How do you hold on to a largely helical surface where methionine, valine, isoleucine and small alanines lie among polar and charged side chains? A binder has to cover the greasy groups while giving any polar group it buries a substitute for water. That is the problem posed by our target, an isochorismatase-like domain-containing protein from Pseudomonadota.

Here is the target sequence: MKKALIVIDVQNDYFANGAFEQANAETVCANIVAQIRTAKADGDLVVLVQHIFDDVNAPLFAKDSQGAQLHQDILAVASDCPVVIKAHANSFLNTTLESVLAEFAITHLQLCGMMTQNCVTHTAIAKEAEKYTVSVLGDACAAPTQMVHQIALAALADRVAVI

We start from this 93-residue minibinder: RKKLKAFIIELPEEEIVALILENEDGETLKEVKFDIDVFKDLDPDDEEDVLYEARELVQILYSLAQGDEYDESKYDVEVFLYMGGEIRIYNLN

Computed backbone of the complex, before any changes:
Amino acid sequence: MKKALIVIDVQNDYFANGAFEQANAETVCANIVAQIRTAKADGDLVVLVQHIFDDVNAPLFAKDSQGAQLHQDILAVASDCPVVIKAHANSFLNTTLESVLAEFAITHLQLCGMMTQNCVTHTAIAKEAEKYTVSVLGDACAAPTQMVHQIALAALADRVAVI
Amino acid sequence: RKKLKAFIIELPEEEIVALILENEDGETLKEVKFDIDVFKDLDPDDEEDVLYEARELVQILYSLAQGDEYDESKYDVEVFLYMGGEIRIYNLN
């Protein structure tokens, strides 16, 4: 069993003073940091995913913006980890993610990050993800409201493990 | 534009809420049931809040049913909210 922790879109626009602050963003970020530390201690691969829109006028994650940068607390514990840049909700679509996972012979994916109902969901249910055993770390995901977050997890639970 | 119906059904005796997305032929595309406490802070008389949550719920259900990102410009969605013993109907577009 070869596990990878996929840390999705933990970027400054999702935090206070960003374009689209998520519910409990700082608490969830601390949980993600703890998951990264655990993954590294277990010898698992950690991959950071960064969403960038190639439009400097994008309302979110605009190219070259401070809002598009990975959160400093993530970089503090994962600066040595691969970064996959994407422009779609599905982290596999037109990215290096699948090739990075193949390099390490990954068979199991643990997903965390933002937003629970969007990028986390679309990555978890992607066609490219079907060859892996996929789980979503519920306490390490965030959405704009706790209601949206809980509903997204409930809706995912019949497709993938929600831990 | 294609048509969808979304149902948000409070079932207090079972302590759940059911979410159902149907196509225009009445076929269920996705159904999710969850703890009624998730909805404890939703005020059914605050239309702006209900519409915001309903848009997110339709997006979630559609994405899981179809495997595709939801494009609201392609759909007319009617939302049926059964809460507090009353039925409220909204159009998301």
């Amino acid at each position: 069993m070869k596990k990878a922790l996929i840390v999705i879109d933990v970027q400054n626009d999702y935090f206070a003073n960003g374009a689209f602050e998520q519910a409990n963003a700082e608490t969830v970020c601390a949980n993600i940091v703890a998951q990264i530390r655990t993954a590294k201690a277990d010898g698992d691969l950690v991959v950071l995913v960064q969403h960038i829109f190639d439009d400097v006028n994008a309302p979110l994650f605009a190219k070259d913006s401070q809002g598009a940068q990975l959160h400093q607390d993530i970089l503090a514990v994962a600066s040595d980890c691969p970064v996959v840049i994407k422009a779609h909700a599905n982290s596999f679509l037109n990215t290096t993610l699948e090739s990075v996972l193949a390099e390490f012979a990954i068979t199991h994916l643990q997903l965390c990050g933002m937003m629970t109902q969007n990028c986390v969901t679309h990555t978890a249910i992607a066609k490219e993800a079907e060859k892996y055993t996929v789980s979503v770390l519920g306490d390490a995901c965030a959405a704009p409201t706790q209601m949206v977050h809980q509903i997204a997890l409930a809706a995912l639970a019949d497709r993938v493990a929600v831990i | 534009r294609k048509k969808l119906k979304a149902f948000i059904i409070e079932l207090p005796e079972e302590e759940i809420v059911a979410l159902i997305l149907e196509n225009e032929d009445g076929e269920t595309l996705k159904e999710v049931k969850f703890d009624i406490d998730v909805f404890k802070d939703l005020d059914p008389d605050d239309e702006e809040d209900v519409l915001y949550e309903a848009r997110e719920l339709v997006q979630i259900l559609y994405s899981l049913a179809q495997g595709d990102e939801y494009d609201e410009s392609k759909y007319d969605v009617e939302v049926f909210l059964y809460m507090g013993g009353e039925i409220r109907i909204y159009n998301l577009n």

All structures and outcomes here are computed predictions rather than measurements, and real binding may differ.

At the start, the binder's second and third strands and the following loop cover target residues from Met147 to Asp158. Its first helix lies against the same stretch and reaches the target's Gln117, His122 and Arg159, while a further loop meets Ala89. Each candidate is made from the current lead and compared with it.

E69L yields a binder predicted to grip the target less firmly than the starting design. In its loop, the binder's Glu69 hydrogen-bonds to the backbone of target Ala89 and rests against that residue and His122. Leucine cannot make that bond, a plausible cost, although this candidate has no reliable bound structure to inspect.

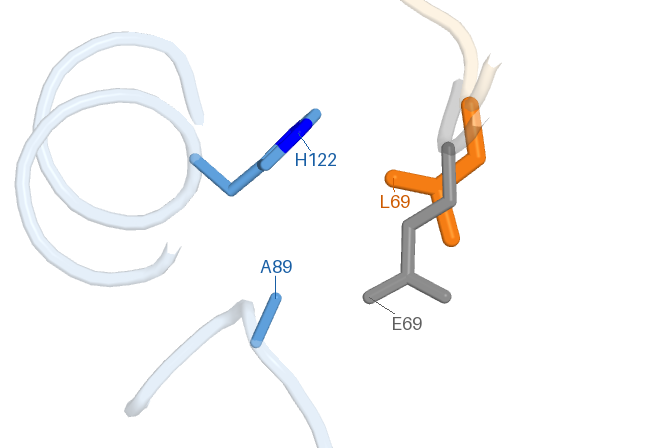
E69L beside target Ala89 and His122, with the old side chain gray, the new one orange and target residues blue. Here and below, any dashes link polar atoms that lie close in one sampled model; the discussion ignores those that don't recur across predictions.

Modelling E53Y suggests far better binding. On the binder's first helix, Glu53 touches only target Met147, whereas tyrosine also reaches Thr145 and Val148. An aromatic ring probably covers this mostly nonpolar patch better than a carboxylate can. This candidate becomes the current lead.

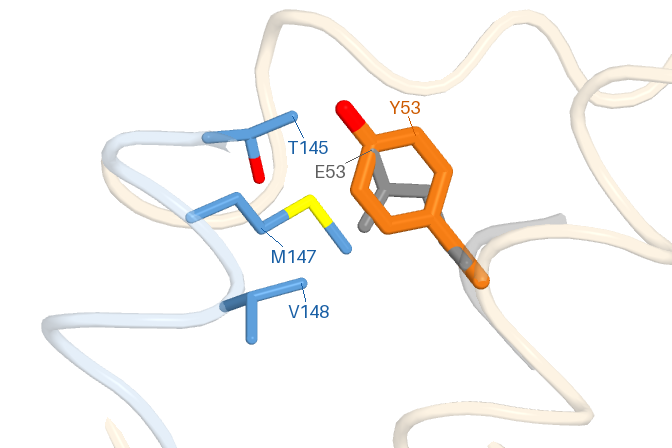
E53Y with target Thr145, Met147 and Val148.

Here we examine D37E, and predicted binding is diminished. Neither aspartate nor the longer glutamate keeps a steady hold on the target from this binder loop, so the contacts do not explain the loss.

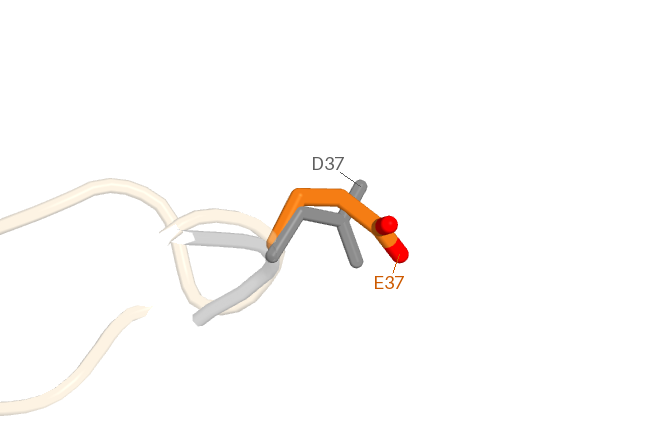
D37E, with no target residue close enough to draw.

With V38L, modelled binding deteriorates versus the current lead. Both side chains lie against target Met147 and Gln150 from a binder loop. Since the partners are unchanged, shape may matter: valine branches right beside the backbone, and leucine one carbon farther out.

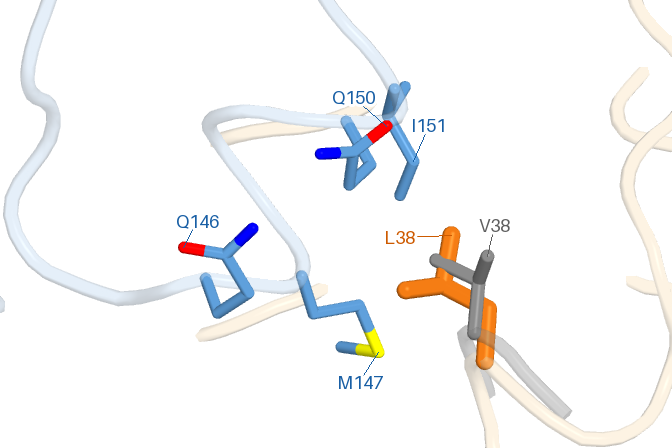
V38L with target Gln146, Met147, Gln150 and Ile151.

The expected effect of Q59L on affinity is strongly detrimental. Gln59, on the binder's first helix, only grazes target Asn118, and leucine grazes Gln117 instead. Trading an amide for a hydrocarbon may suit these polar neighbours poorly, but such faint contacts hardly account for so large a drop.

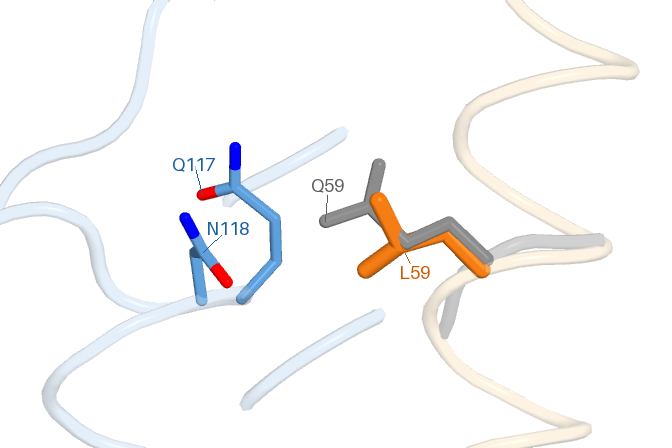
Q59L with target Gln117 and Asn118.

Incorporating E69K is predicted to reduce affinity sharply. The edit reverses the charge at this binder position, and lysine cannot accept a hydrogen bond from the backbone of target Ala89 as glutamate can. That may be the cause, but the candidate cannot be placed on the target with confidence.

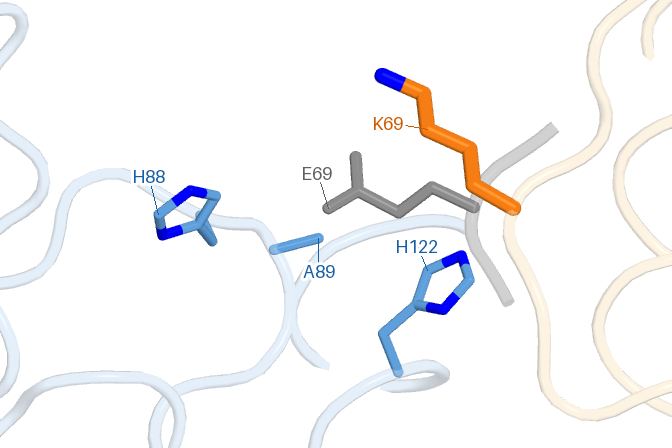
E69K with target His88, Ala89 and His122.

I60F gives a binder expected to hold the target far less firmly than the current lead. From the binder's first helix, Ile60 nestles among target Gln117, Ile151 and Ala152. A phenyl ring may be too bulky for that space, though no dependable bound arrangement emerges to confirm it.

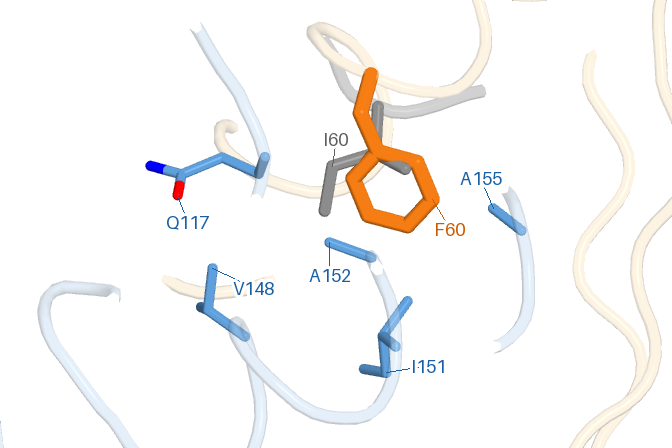
I60F with target Gln117, Val148, Ile151, Ala152 and Ala155.

The calculation for D68Y suggests much poorer binding. The binder's loop residue Asp68 just brushes target His122, and tyrosine finds no steady partner. Elsewhere, binder Ser63 loses its hydrogen bond and packing with His122, and binder Leu57 leaves target Ile151, so the edit may unsettle the neighbouring helix.

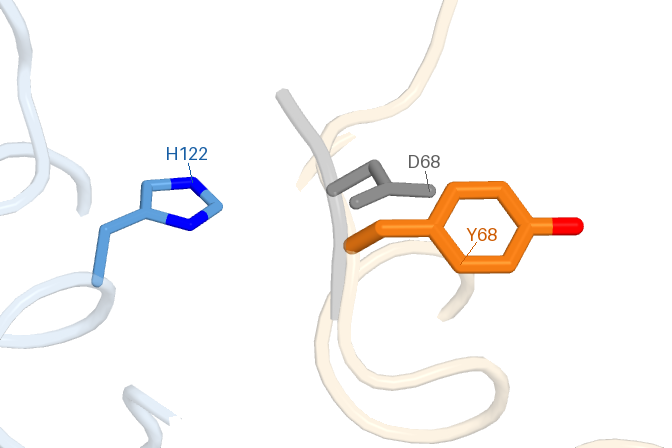
D68Y with target His122.

Now consider G67W, which greatly diminishes predicted binding. Gly67 sits in a binder loop, skimming target His122 and Ile125. With tryptophan, the binder's placement becomes uncertain. Perhaps there is no room for the ring, or the loop needs a backbone shape that glycine adopts more easily.

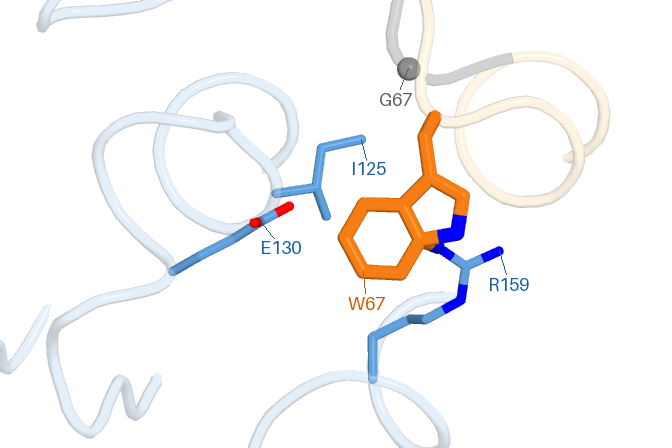
G67W with target Ile125, Glu130 and Arg159.

With E69Y, computed binding falls far below that of the current lead. Tyrosine still leans on target His122, but the packing and hydrogen bond to Ala89 disappear, and binder Ser63 also parts from His122. Together with leucine and lysine, this suggests that glutamate's carboxylate is hard to replace here.

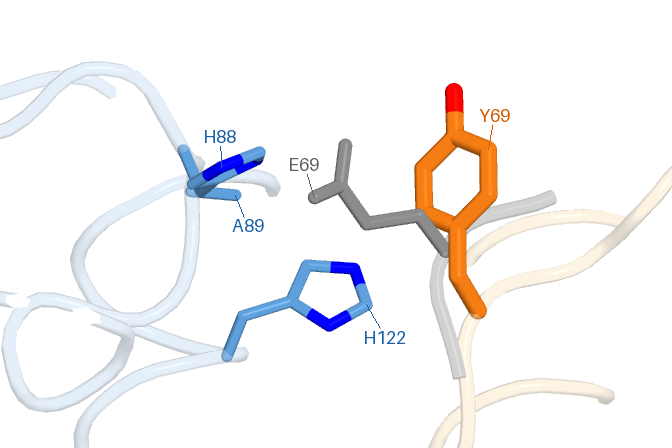
E69Y with target His88, Ala89 and His122.

For F34L, the expected effect on affinity is beneficial. On the binder's third strand, Phe34 meets only target Ile151, while leucine also meets Gln150 and Ala154. Binder Lys30 gains packing and a backbone hydrogen bond at target Ala155, although binder Leu57 and Ser63 let go of target Ile151 and His122, respectively. The smaller side chain may let the strand settle closer. F34L joins E53Y in the current lead.

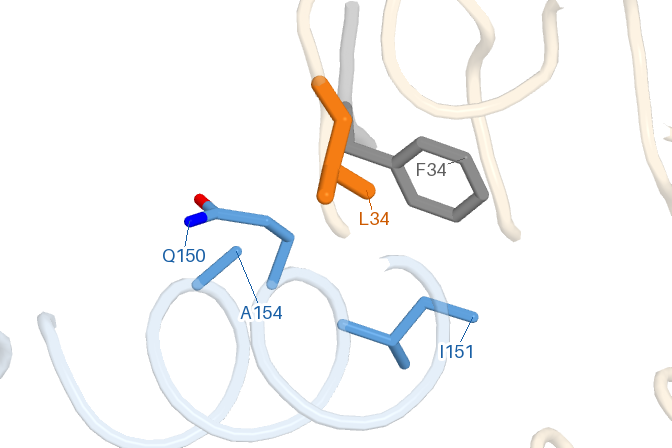
F34L with target Gln150, Ile151 and Ala154.

Introducing V38Y is predicted to reduce affinity. Valine in this binder loop touches target Met147 and Gln150, but tyrosine keeps only Gln150. The large ring seems to fit less well than a compact, branched side chain.

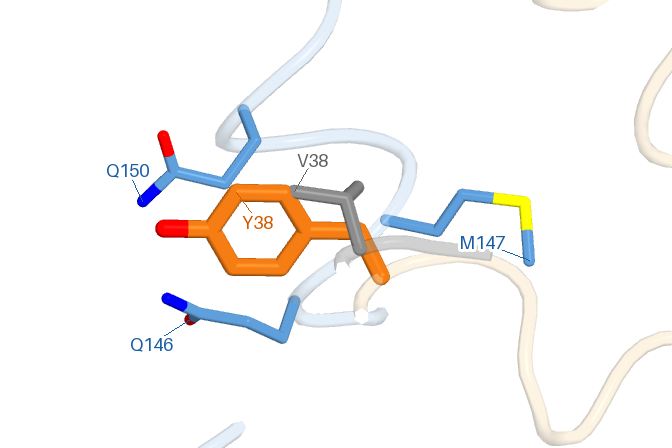
V38Y with target Gln146, Met147 and Gln150.

K30M yields a binder modelled to grip less firmly than the current lead. Lys30, on the binder's third strand, forms a salt bridge with target Asp158 and a hydrogen bond to the backbone of Ala155. Methionine preserves the packing against Ala155 but makes neither polar interaction, which likely explains the loss.

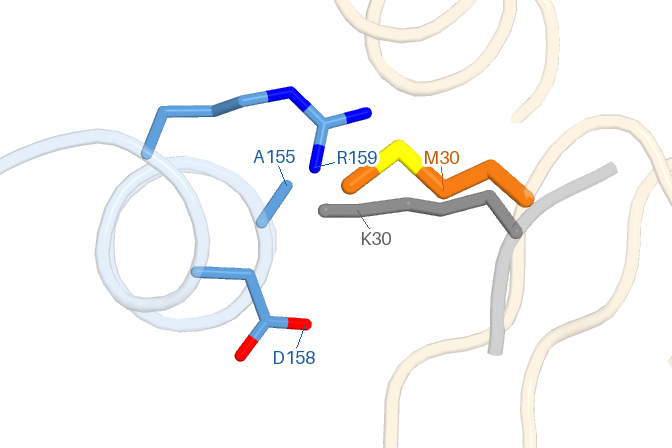
K30M with target Ala155, Asp158 and Arg159.

Modelling Y52V points to far poorer binding. Tyr52, on the binder's first helix, lightly touches target Pro144, Thr145 and Val148. Valine makes no lasting contact, and binder Leu34 loses target Gln150. The ring may help seat the binder more than its light contacts imply.

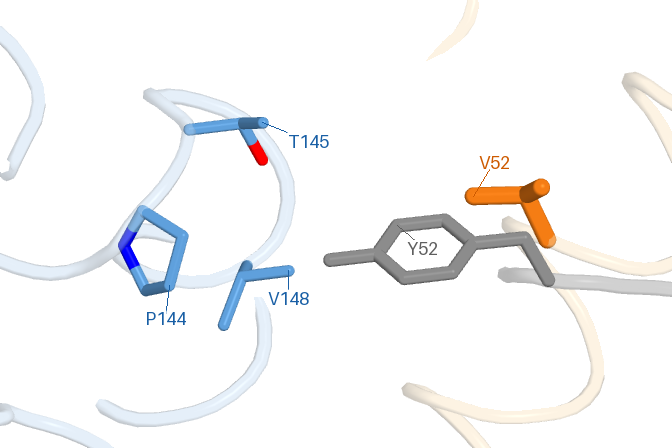
Y52V with target Pro144, Thr145 and Val148.

When we examine L42M, predicted binding is diminished. Methionine in this binder loop presses against target Met147, which leucine only brushes. Binder Ser63 regains its hydrogen bond to target His122, while binder Leu34 loses target Gln150. These mixed changes offer no clear explanation, and they show that a gained contact need not mean a better design.

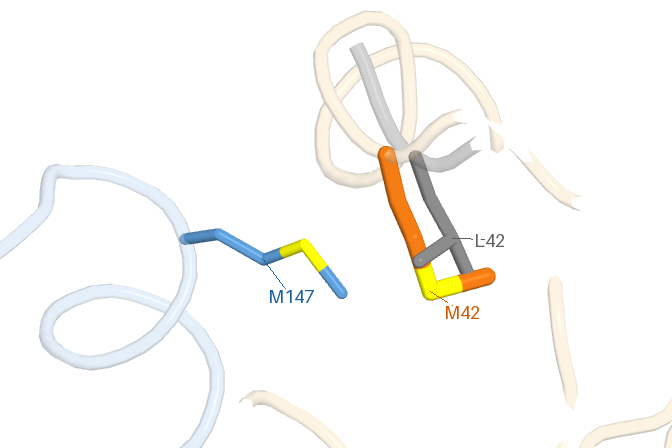
L42M with target Met147.

With V38I, computed binding holds about steady. Isoleucine keeps valine's contacts with target Met147 and Gln150. Both branch beside the backbone, unlike leucine and tyrosine, which may be what this binder position prefers. The current lead keeps valine.

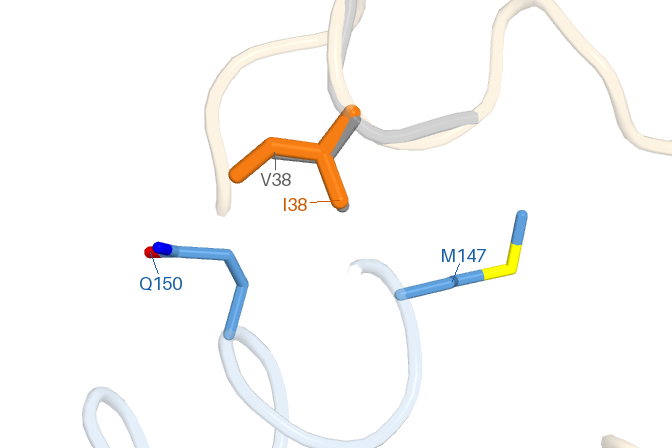
V38I with target Met147 and Gln150.

From D25K, essentially no effect on affinity is expected. Neither side chain steadily engages the target from this binder loop, which probably makes the charge reversal tolerable. Binder Ser63 recovers its hydrogen bond to target His122 without evident benefit, and the edit is not carried forward.

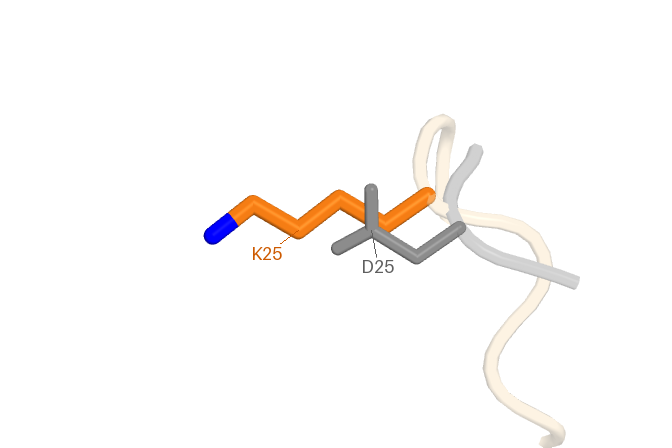
D25K, with no target residue near enough to draw.

Incorporating L64V is predicted to boost affinity. On the binder's first helix, Leu64 lies against target Ile125, Ala155, Leu156 and Arg159. Valine keeps only the Ala155 packing and the backbone hydrogen bond to Arg159. Lost contacts do not explain a gain, though a shorter side chain might relieve crowding. The edit is kept.

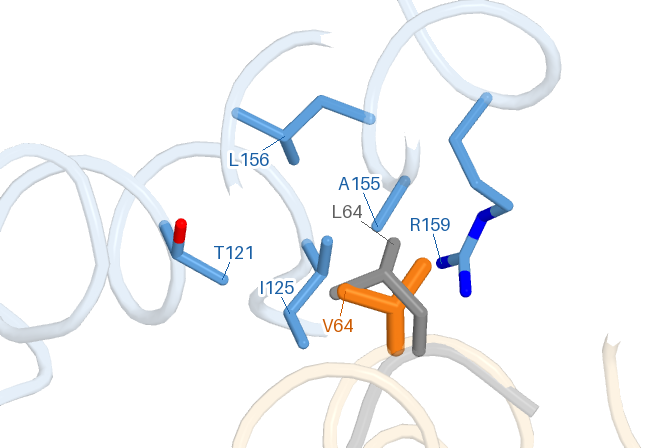
L64V with target Thr121, Ile125, Ala155, Leu156 and Arg159.

The best design overall therefore carries E53Y, F34L and L64V. Its interface is modelled with confidence, and its predicted binding is far better than that of the start.

Here is its sequence: RKKLKAFIIELPEEEIVALILENEDGETLKEVKLDIDVFKDLDPDDEEDVLYYARELVQILYSVAQGDEYDESKYDVEVFLYMGGEIRIYNLN

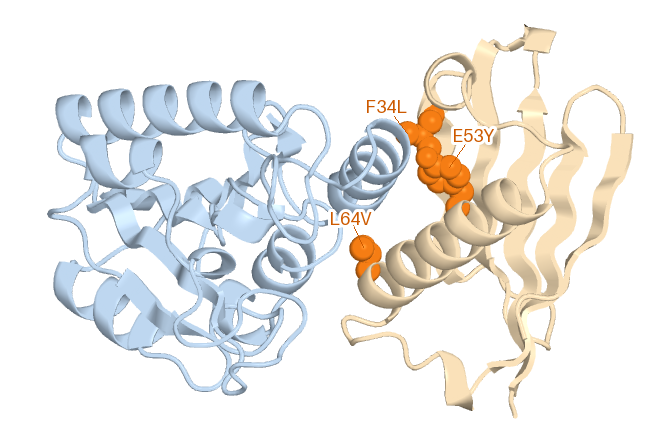
The whole final complex, with the target pale blue, the binder pale orange and the side chains changed by E53Y, F34L and L64V as orange spheres.

So what does this target want? The predictions favor well-fitted nonpolar cover for its helix from Met147 to Ala155, supplied by the binder's Leu19, Val32, Leu34, Phe39, Ile60 and Val64, with valine or isoleucine at position 38. Near target Thr145 and Val148, they favor the binder's aromatic Tyr52 and Tyr53. The latter brings the largest gain and, in the final model, also hydrogen-bonds to Thr145.

Around that core, the predictions favor keeping binder Lys30 opposite target Asp158 and binder Glu69 beside target His122. They argue against aromatic bulk at binder positions 38, 60 and 67 through 69, and they prefer the smaller side chain tried at both 34 and 64. They also caution against treating a lightly touching residue as free to change, since the replacements tried for the binder's Tyr52, Gln59, Gly67 and Asp68 all carry a large predicted cost.